Mutating a minibinder against a bacterial DUF2089 protein

The target was a bacterial DUF2089 domain-containing protein.

Target sequence: MESGGVPVWFAELGDEDREFVRRVVLASGSLKELAEGYGVSYPTIRVRLDRLIARVKAAEAARGADPLERKVRVLVAEGVIDAGVGRQLLAAHRASLTRGGG

Starting binder sequence: SEEEELEIYLRLEAKAAELARRLGGSDDEETAREILSEFAAFVKSLIREYGPANANTILFLARPVKDHALARRIKSPEAARVLFRDFDEALRRN

The predicted pose of the binder on its target:
């Protein structure tokens, strides 16, 4: 389940996202402190955080799913494949699993 | 505004995703360099479009987008380091 001794959601983050998580912790969740440290506006930090949250949620939703389902969900969250295409792929995959489970 | 900054982030993500598909699983450093150069040009075009008051925001948001979509597709850590240094320098030249 975990990759290399770390949770999947963390393993799937890039270096810039991991550094951002670290800074959020060190600032005790203060987005104003983060904005000052990065030299950007509060709304900019808000957007940055919201997109990171979306990536973490996608990784967590994929945890416990079989490998194909997990990969499809991550690709949709990253914008590599369209969400509609992702839904079609997952539906076809699930149908094949239920047919095989008999 | 927050709405404008979200729009910028999503446009950066969409462009990076397009470029990531073109890069694919290639180990070719020259292809990666071309892709990163195209992304840098796109970042500069966004700065021209939204104006210089948004330059710092656009540059800030471009780094995590590039990293998430492109960096992990470059298998050599040393190559990635050089390419991203060149990316940063390309953005500073303007």
């Amino acid at each position: 389940m975990e990759s290399g001794g770390v949770p999947v959601w963390f393993a799937e983050l890039g270096d810039e996202d991991r550094e951002f998580v670290r800074r959020v912790v060190l600032a005790s969740g203060s987005l104003k402190e983060l904005a000052e440290g990065y030299g950007v506006s509060y709304p900019t930090i808000r957007v940055r955080l919201d997109r990171l949250i979306a990536r973490v949620k996608a990784a967590e939703a994929a945890r416990g799913a079989d490998p194909l389902e997990r990969k499809v969900r991550v690709l949709v969250a990253e914008g590599v494949i369209d969400a509609g295409v992702g839904r079609q792929l997952l539906a076809a995959h699930r149908a094949s699993l239920t047919r095989g489970g008999g | 505004s927050e709405e404008e900054e979200l729009e910028i982030y999503l446009r950066l993500e969409a462009k990076a995703a397009e470029l990531a598909r073109r890069l694919g699983g290639s180990d070719d450093e020259e292809t990666a360099r071309e892709i990163l150069s195209e992304f840098a040009a796109f970042v500069k075009s966004l700065i021209r479009e939204y104006g210089p008051a948004n330059a710092n925001t656009i540059l800030f948001l471009a780094r995590p987008v590039k990293d998430h979509a492109l960096a992990r597709r470059i298998k050599s850590p040393e190559a990635a380091r050089v390419l991203f240094r060149d990316f940063d320098e390309a953005l500073r030249r303007n």

All structures and outcomes described here were predicted by computer, and none was measured.

The first variant made the mutation R72I in the starting binder, which served as the initial reference. R72, in helix 3, had no stable contact with the target. The variant ranked about the same, and the reference was kept. Isoleucine found no partner either. Binder L6 lost its contact with target V47, and binder E13 its salt bridge to target R55, which suggests that neither interaction was essential.

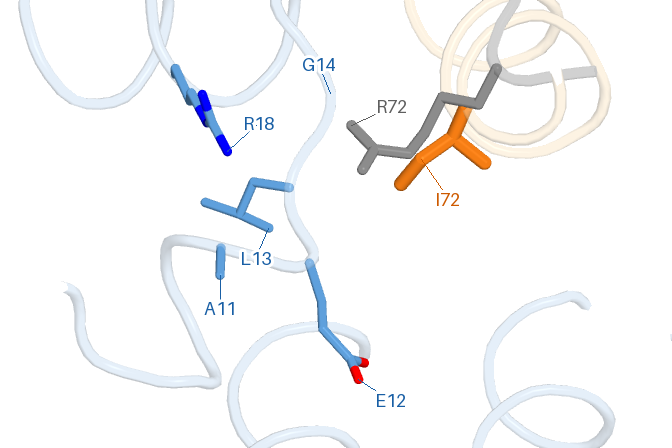
R72I near target A11, E12, L13, G14 and R18, with the old side chain in gray, the new one in orange and target residues in blue. Dashes in these pictures mark polar contacts in a single prediction; the description keeps to bonds found in a majority of the models.

E5I and F60V were tried together. In helix 1, E5 lay against target P43 and T44 and hydrogen-bonded to the latter. In helix 3, F60 nestled among target Y38, V40, T44, I45 and R48. This variant ranked far worse and could not be placed reliably on the target. Valine is probably too short to fill that largely nonpolar pocket, although the loss of the glutamate may also have mattered.

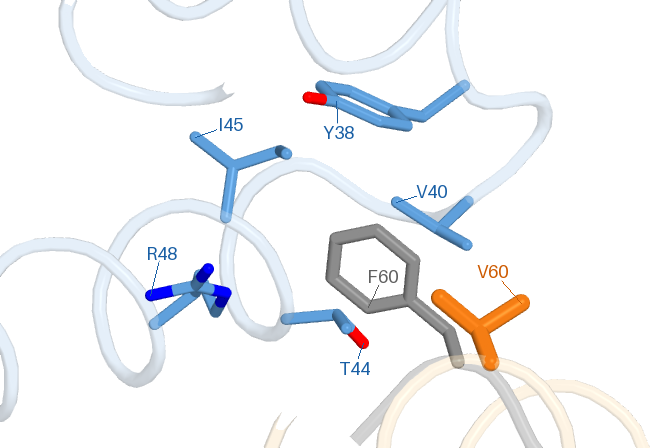
F60V, overlaid on the reference pose, among target Y38, V40, T44, I45 and R48.

A69D put a negative charge on helix 3, where the alanine made no lasting target contact. The ranking was essentially unchanged, and the mutation was not kept. Aspartate also stayed free of the target, which probably explains the tolerance. Elsewhere, binder Y9 gained a hydrogen bond to target R55, while binder L61 lost contact with target R48.

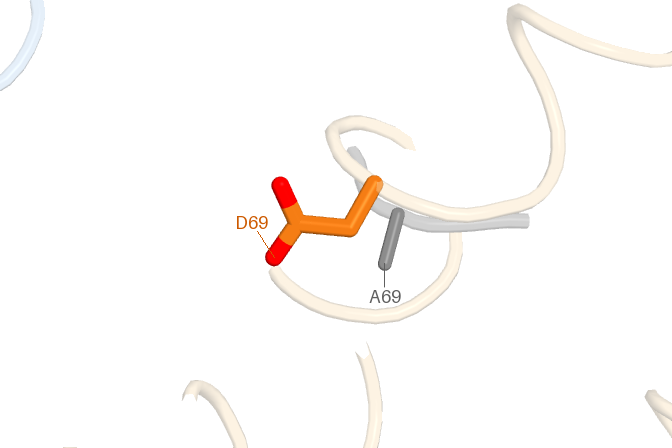
A69D, with no target residue near enough to be drawn.

E13D shortened a helix 1 side chain that formed salt bridges with target R51 and R55. The variant ranked better and became the reference. D13 kept the negative charge but held neither bridge, and binder Y9 gained a hydrogen bond to target R55. That bond had also appeared with A69D without benefit, so the contacts do not readily explain the gain. The bridges were evidently dispensable, as exposed salt bridges often are when water competes for the charges.

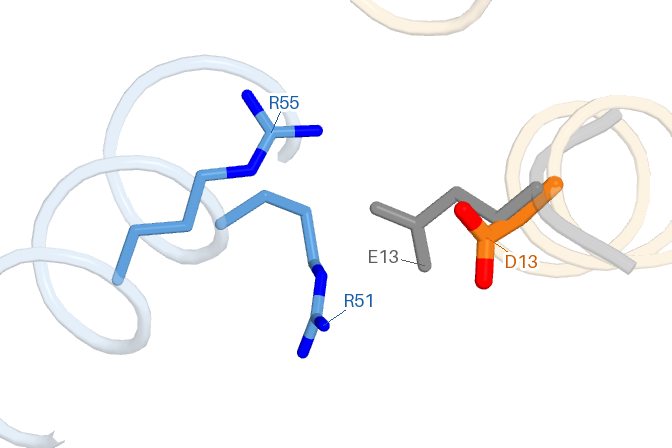
E13D beside target R51 and R55.

The next variant combined E5F with R72Q. In the new reference, E5 hydrogen-bonded to target S41 and T44 and touched P43, T44 and V47, while binder R72 bonded to the backbone of target A11. The pair ranked far worse, with no dependable model of the complex. Since position 72 had already tolerated isoleucine, suspicion falls on F5, a bulky ring unable to hydrogen-bond to the target's hydroxyls, but it was not tested alone.

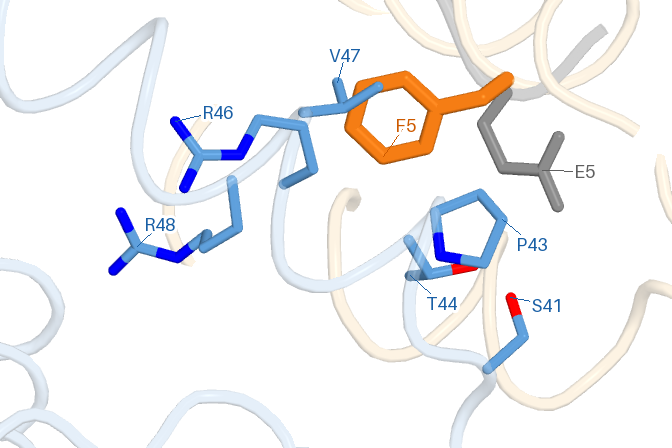
E5F, overlaid on the reference pose, with target S41, P43, T44 and V47.

F60H changed only the ring that sat among target Y38, V40, T44, I45 and R48. It ranked far worse, and the binder's placement became uncertain. Histidine is aromatic, but smaller and much more polar than phenylalanine. It probably filled the pocket less well and paid a price for burying its nitrogen atoms.

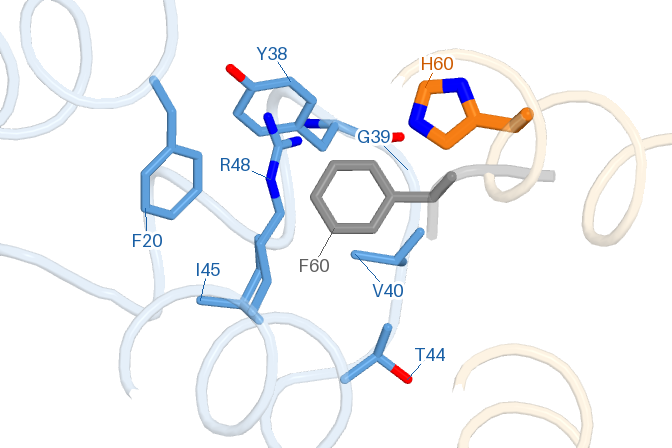
F60H among target F20, Y38, V40, T44, I45 and R48.

N56D and R73L both lay in helix 3. N56 hydrogen-bonded to the backbone of target G39, whereas binder R73 had no regular partner on the target. The variant ranked worse. D56 only grazed target G39 and V40, and L73 stayed out of the interface. Aspartate cannot donate a hydrogen bond to a backbone carbonyl as asparagine can, a plausible cause of the decline. A new salt bridge from binder D13 to target R51 was not enough to compensate.

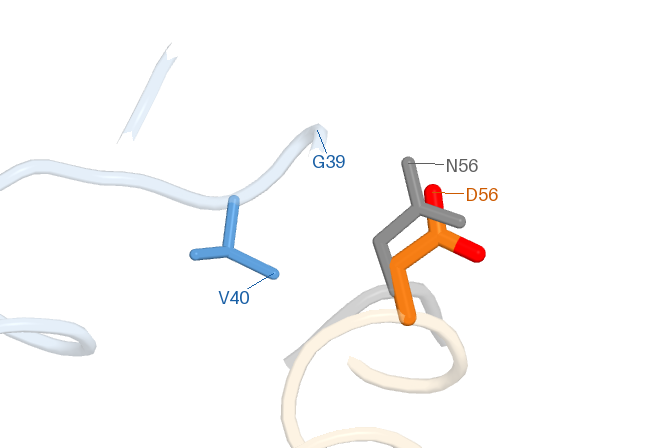
N56D beside target G39 and V40.

R21S, in helix 1, was paired with P64Y, in helix 3. R21 made no persistent target contact, and P64 rested against target R48. The result ranked far worse and gave no trustworthy bound arrangement. A large tyrosine may not fit where the compact proline met the target, though an effect of R21S cannot be excluded.

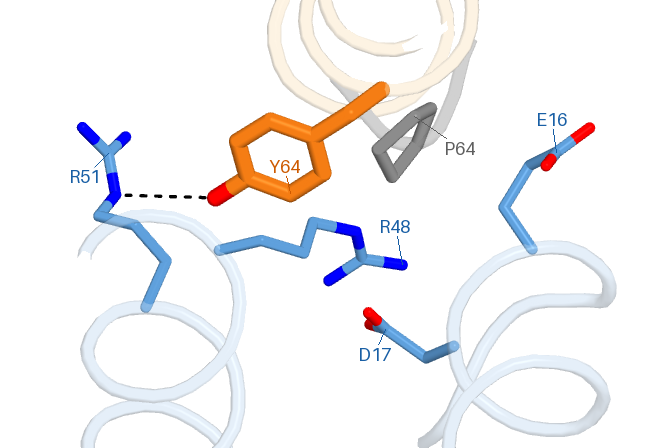
P64Y with target E16, D17, R48 and R51.

Another variant carried A17L and T57N. A17, in helix 1, did not engage the target, while T57, in helix 3, touched and hydrogen-bonded to target T44. The variant ranked better, and both mutations joined E13D in the reference. N57 preserved the interactions with T44 and added a hydrogen bond to the backbone of target S41. L17 merely brushed target E78. The longer reach of the amide is the likelier explanation, but the two mutations were not separated.

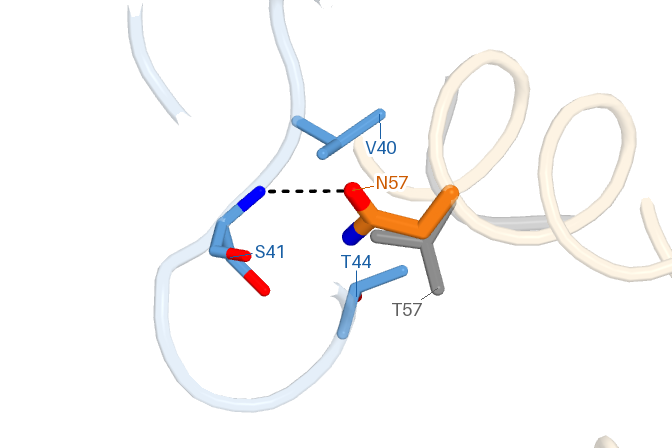
T57N beside target V40, S41 and T44.

R63Q and D67L altered neighboring turns of helix 3. R63 leaned on target E16, and binder D67 touched target G14 and E16 while hydrogen-bonding to the backbone of D15 and E16. Together they ranked far worse. Q63 made only glancing contact with target E16 and R48, and L67 had no stable partner. Aspartate is well suited to accepting bonds from the exposed backbone NH groups at the start of a target helix, and leucine cannot do so. Removing the positive charge near target E16 may have added to the cost.

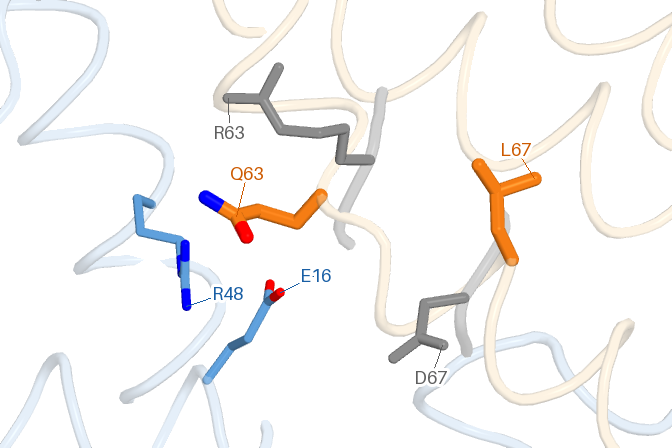
D67L and R63Q with target E16 and R48, the reference binder overlaid on the variant's pose.

L6V was then combined with F60E. L6, in helix 1, touched target V47, and the pocket around binder F60 now also included target F20. This variant ranked far worse, and no reliable complex emerged. Burying a carboxylate among nonpolar groups is costly, so F60E was the probable cause, especially as the L6 contact had come and gone earlier without evident harm.

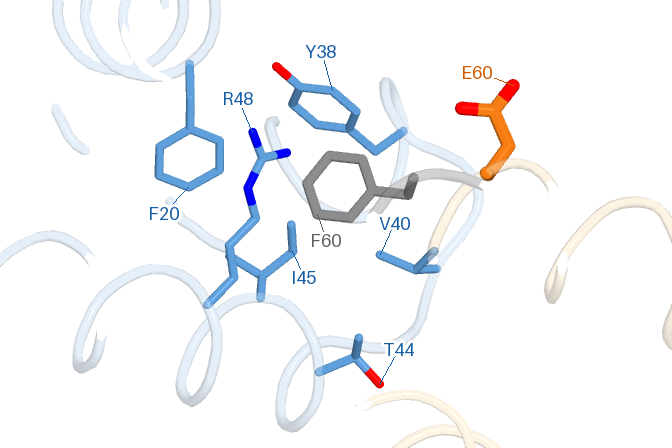
F60E among target F20, Y38, V40, T44, I45 and R48.

E5R and R63I reversed one charge and removed another. E5 lay across target P43, T44 and V47 with a hydrogen bond to T44, and binder R63 touched target E16. The variant ranked worse. R5 and I63 reproduced those contacts, so lost packing does not account for the result. Electrostatics might, because target E16 no longer had the arginine beside it and now lay close to the like charge of binder D88.

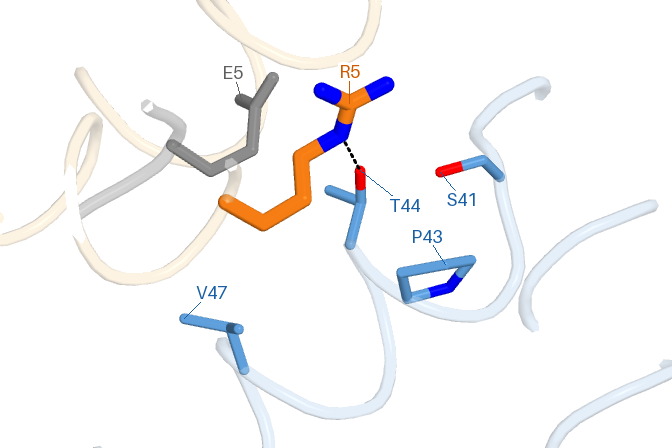
E5R with target S41, P43, T44 and V47.

S1D and N56S came next. S1, at the binder's N-terminus, just reached target P43, and N56 by now only skimmed target G39 and V40. The variant ranked better and became the reference. D1 remained peripheral, but S56 restored the hydrogen bond to the G39 backbone, suggesting that a short hydroxyl donor suits this target loop. Binder E2 also settled against target P43, and binder R72 bonded to the backbone of target E12, while binder E5 lost its bond to target T44. The gain cannot be assigned to either mutation alone.

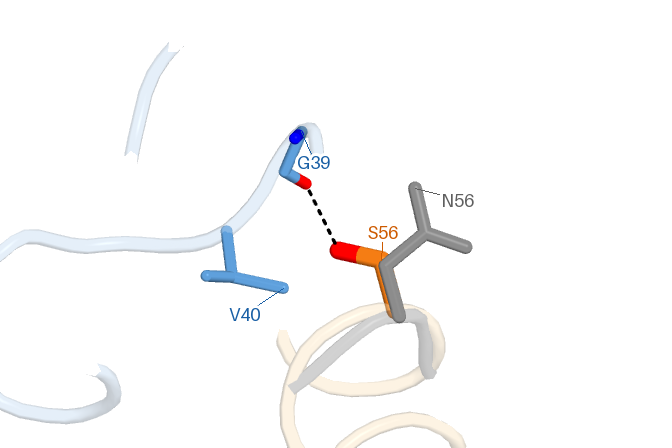
N56S beside target G39 and V40.

E2Q was tested with F60M. E2, in the N-terminal loop, touched target P43 and R46 and sat near the like charge of D50, while binder F60 occupied its usual pocket. The pair ranked far worse, leaving the mode of binding unresolved. Any relief of repulsion by glutamine was outweighed. Methionine is nonpolar but flexible, so the result hints that the pocket needs the shape of a flat ring as well as hydrophobicity.

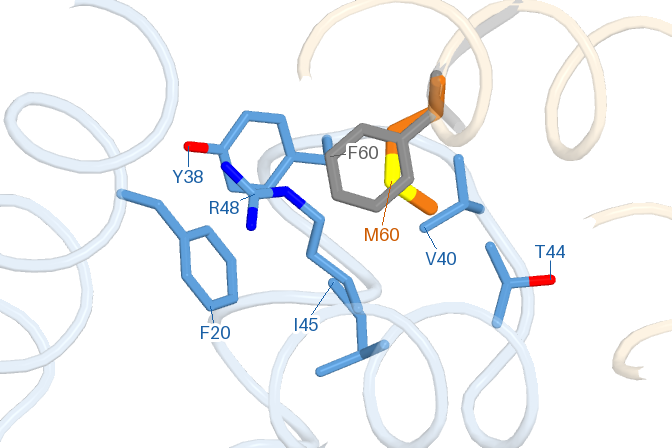
F60M, overlaid on the reference pose, among target F20, Y38, V40, T44, I45 and R48.

F60H returned alongside R72A. F60 retained its pocket contacts in the reference, and R72 formed a salt bridge and a backbone hydrogen bond with target E12. The variant ranked far worse, with no credible placement on the target. Histidine alone had done the same to an earlier reference, so this says little about the value of R72.

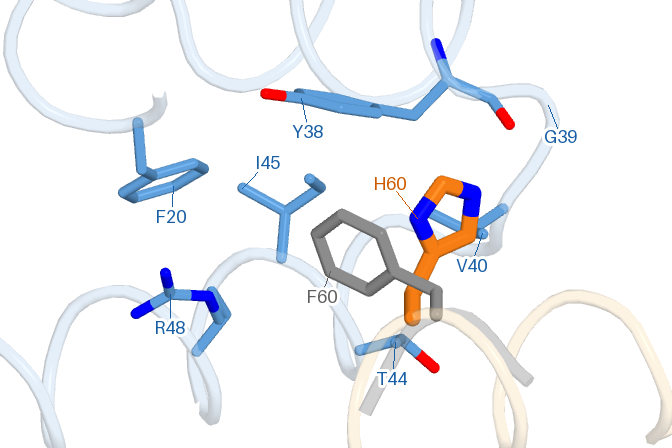
F60H, overlaid on the reference pose, with target F20, Y38, V40, T44, I45 and R48.

E5Y replaced the glutamate that lay against target P43 and T44. This single mutation ranked worse. Tyrosine touched target P43 and V47 but not T44, and binder E2 lost its contact with P43. The ring may have been too bulky for the start of helix 1 to sit as before, an interpretation consistent with the variant containing E5F.

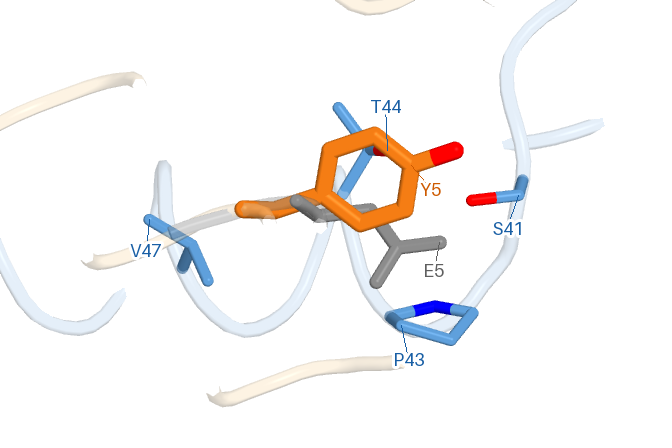
E5Y with target S41, P43, T44 and V47.

L6I and F60W both exchanged one hydrophobic residue for another. L6 was at the edge of contact with target V47, and binder F60 was surrounded by target F20, Y38, V40, T44, I45 and R48. The variant ranked worse. I6 remained marginal and W60 reached the same pocket residues, but neighboring binder L61 lost contact with target R48. Tryptophan was the only replacement at position 60 to retain a well-defined complex, suggesting that a large, mostly nonpolar ring fits the pocket's chemistry while the extra bulk disturbs nearby packing.

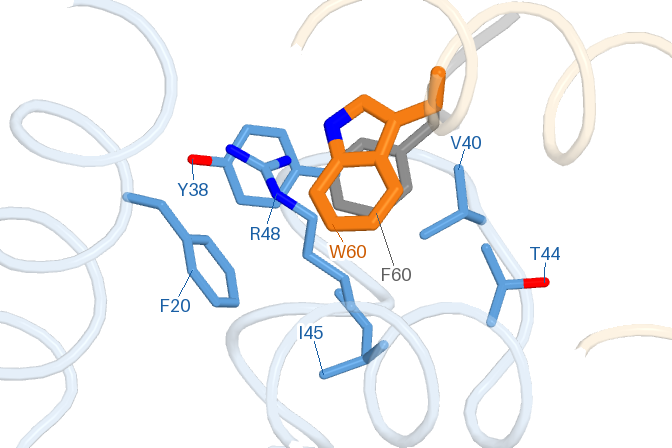
F60W among target F20, Y38, V40, T44, I45 and R48.

The best design overall carried S1D, E13D, A17L, N56S and T57N. It ranked far better than the starting binder, and its interface was predicted with confidence.

Final binder sequence: DEEEELEIYLRLDAKALELARRLGGSDDEETAREILSEFAAFVKSLIREYGPANASNILFLARPVKDHALARRIKSPEAARVLFRDFDEALRRN

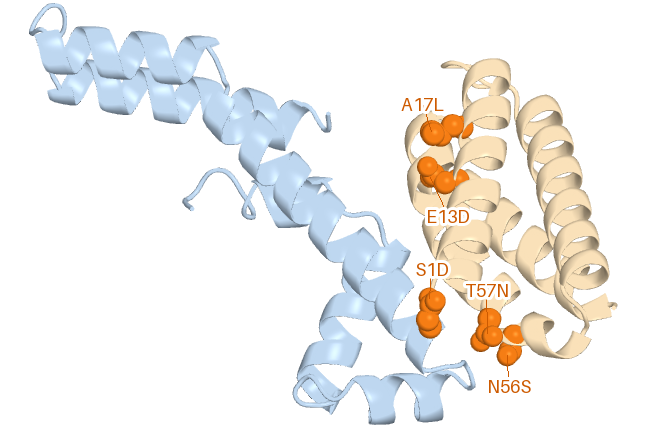
The final complex, with the target in pale blue, the binder in pale orange and the side chains that differ from the start as orange spheres.

Against this target, the predictions favored an interface built around binder helix 3, with phenylalanine at position 60 in the pocket formed by target F20, Y38, V40, T44, I45 and R48. On one side of that anchor, they favored small polar residues that hydrogen-bond to the target's loop backbone, serine at 56 for G39 and asparagine at 57 for S41. On the other side, the best design kept L61 and the compact P64 against target R48, R63 paired with target E16, and D67 bonded to the backbone of target D15 and E16. Binder Y9 and H68 both engaged target R55 but were never varied. In helix 1, glutamate was preferred at position 5, beside target P43 and T44, and aspartate ranked above glutamate at 13.

The predictions disfavored histidine at 60 and tyrosine at 5 most directly, since each was tested alone. Paired mutations also argued against aliphatic, charged or larger residues at 60, a carboxylate at 56, a bulky ring at 64, and the removal of the charged side chains at 63 and 67.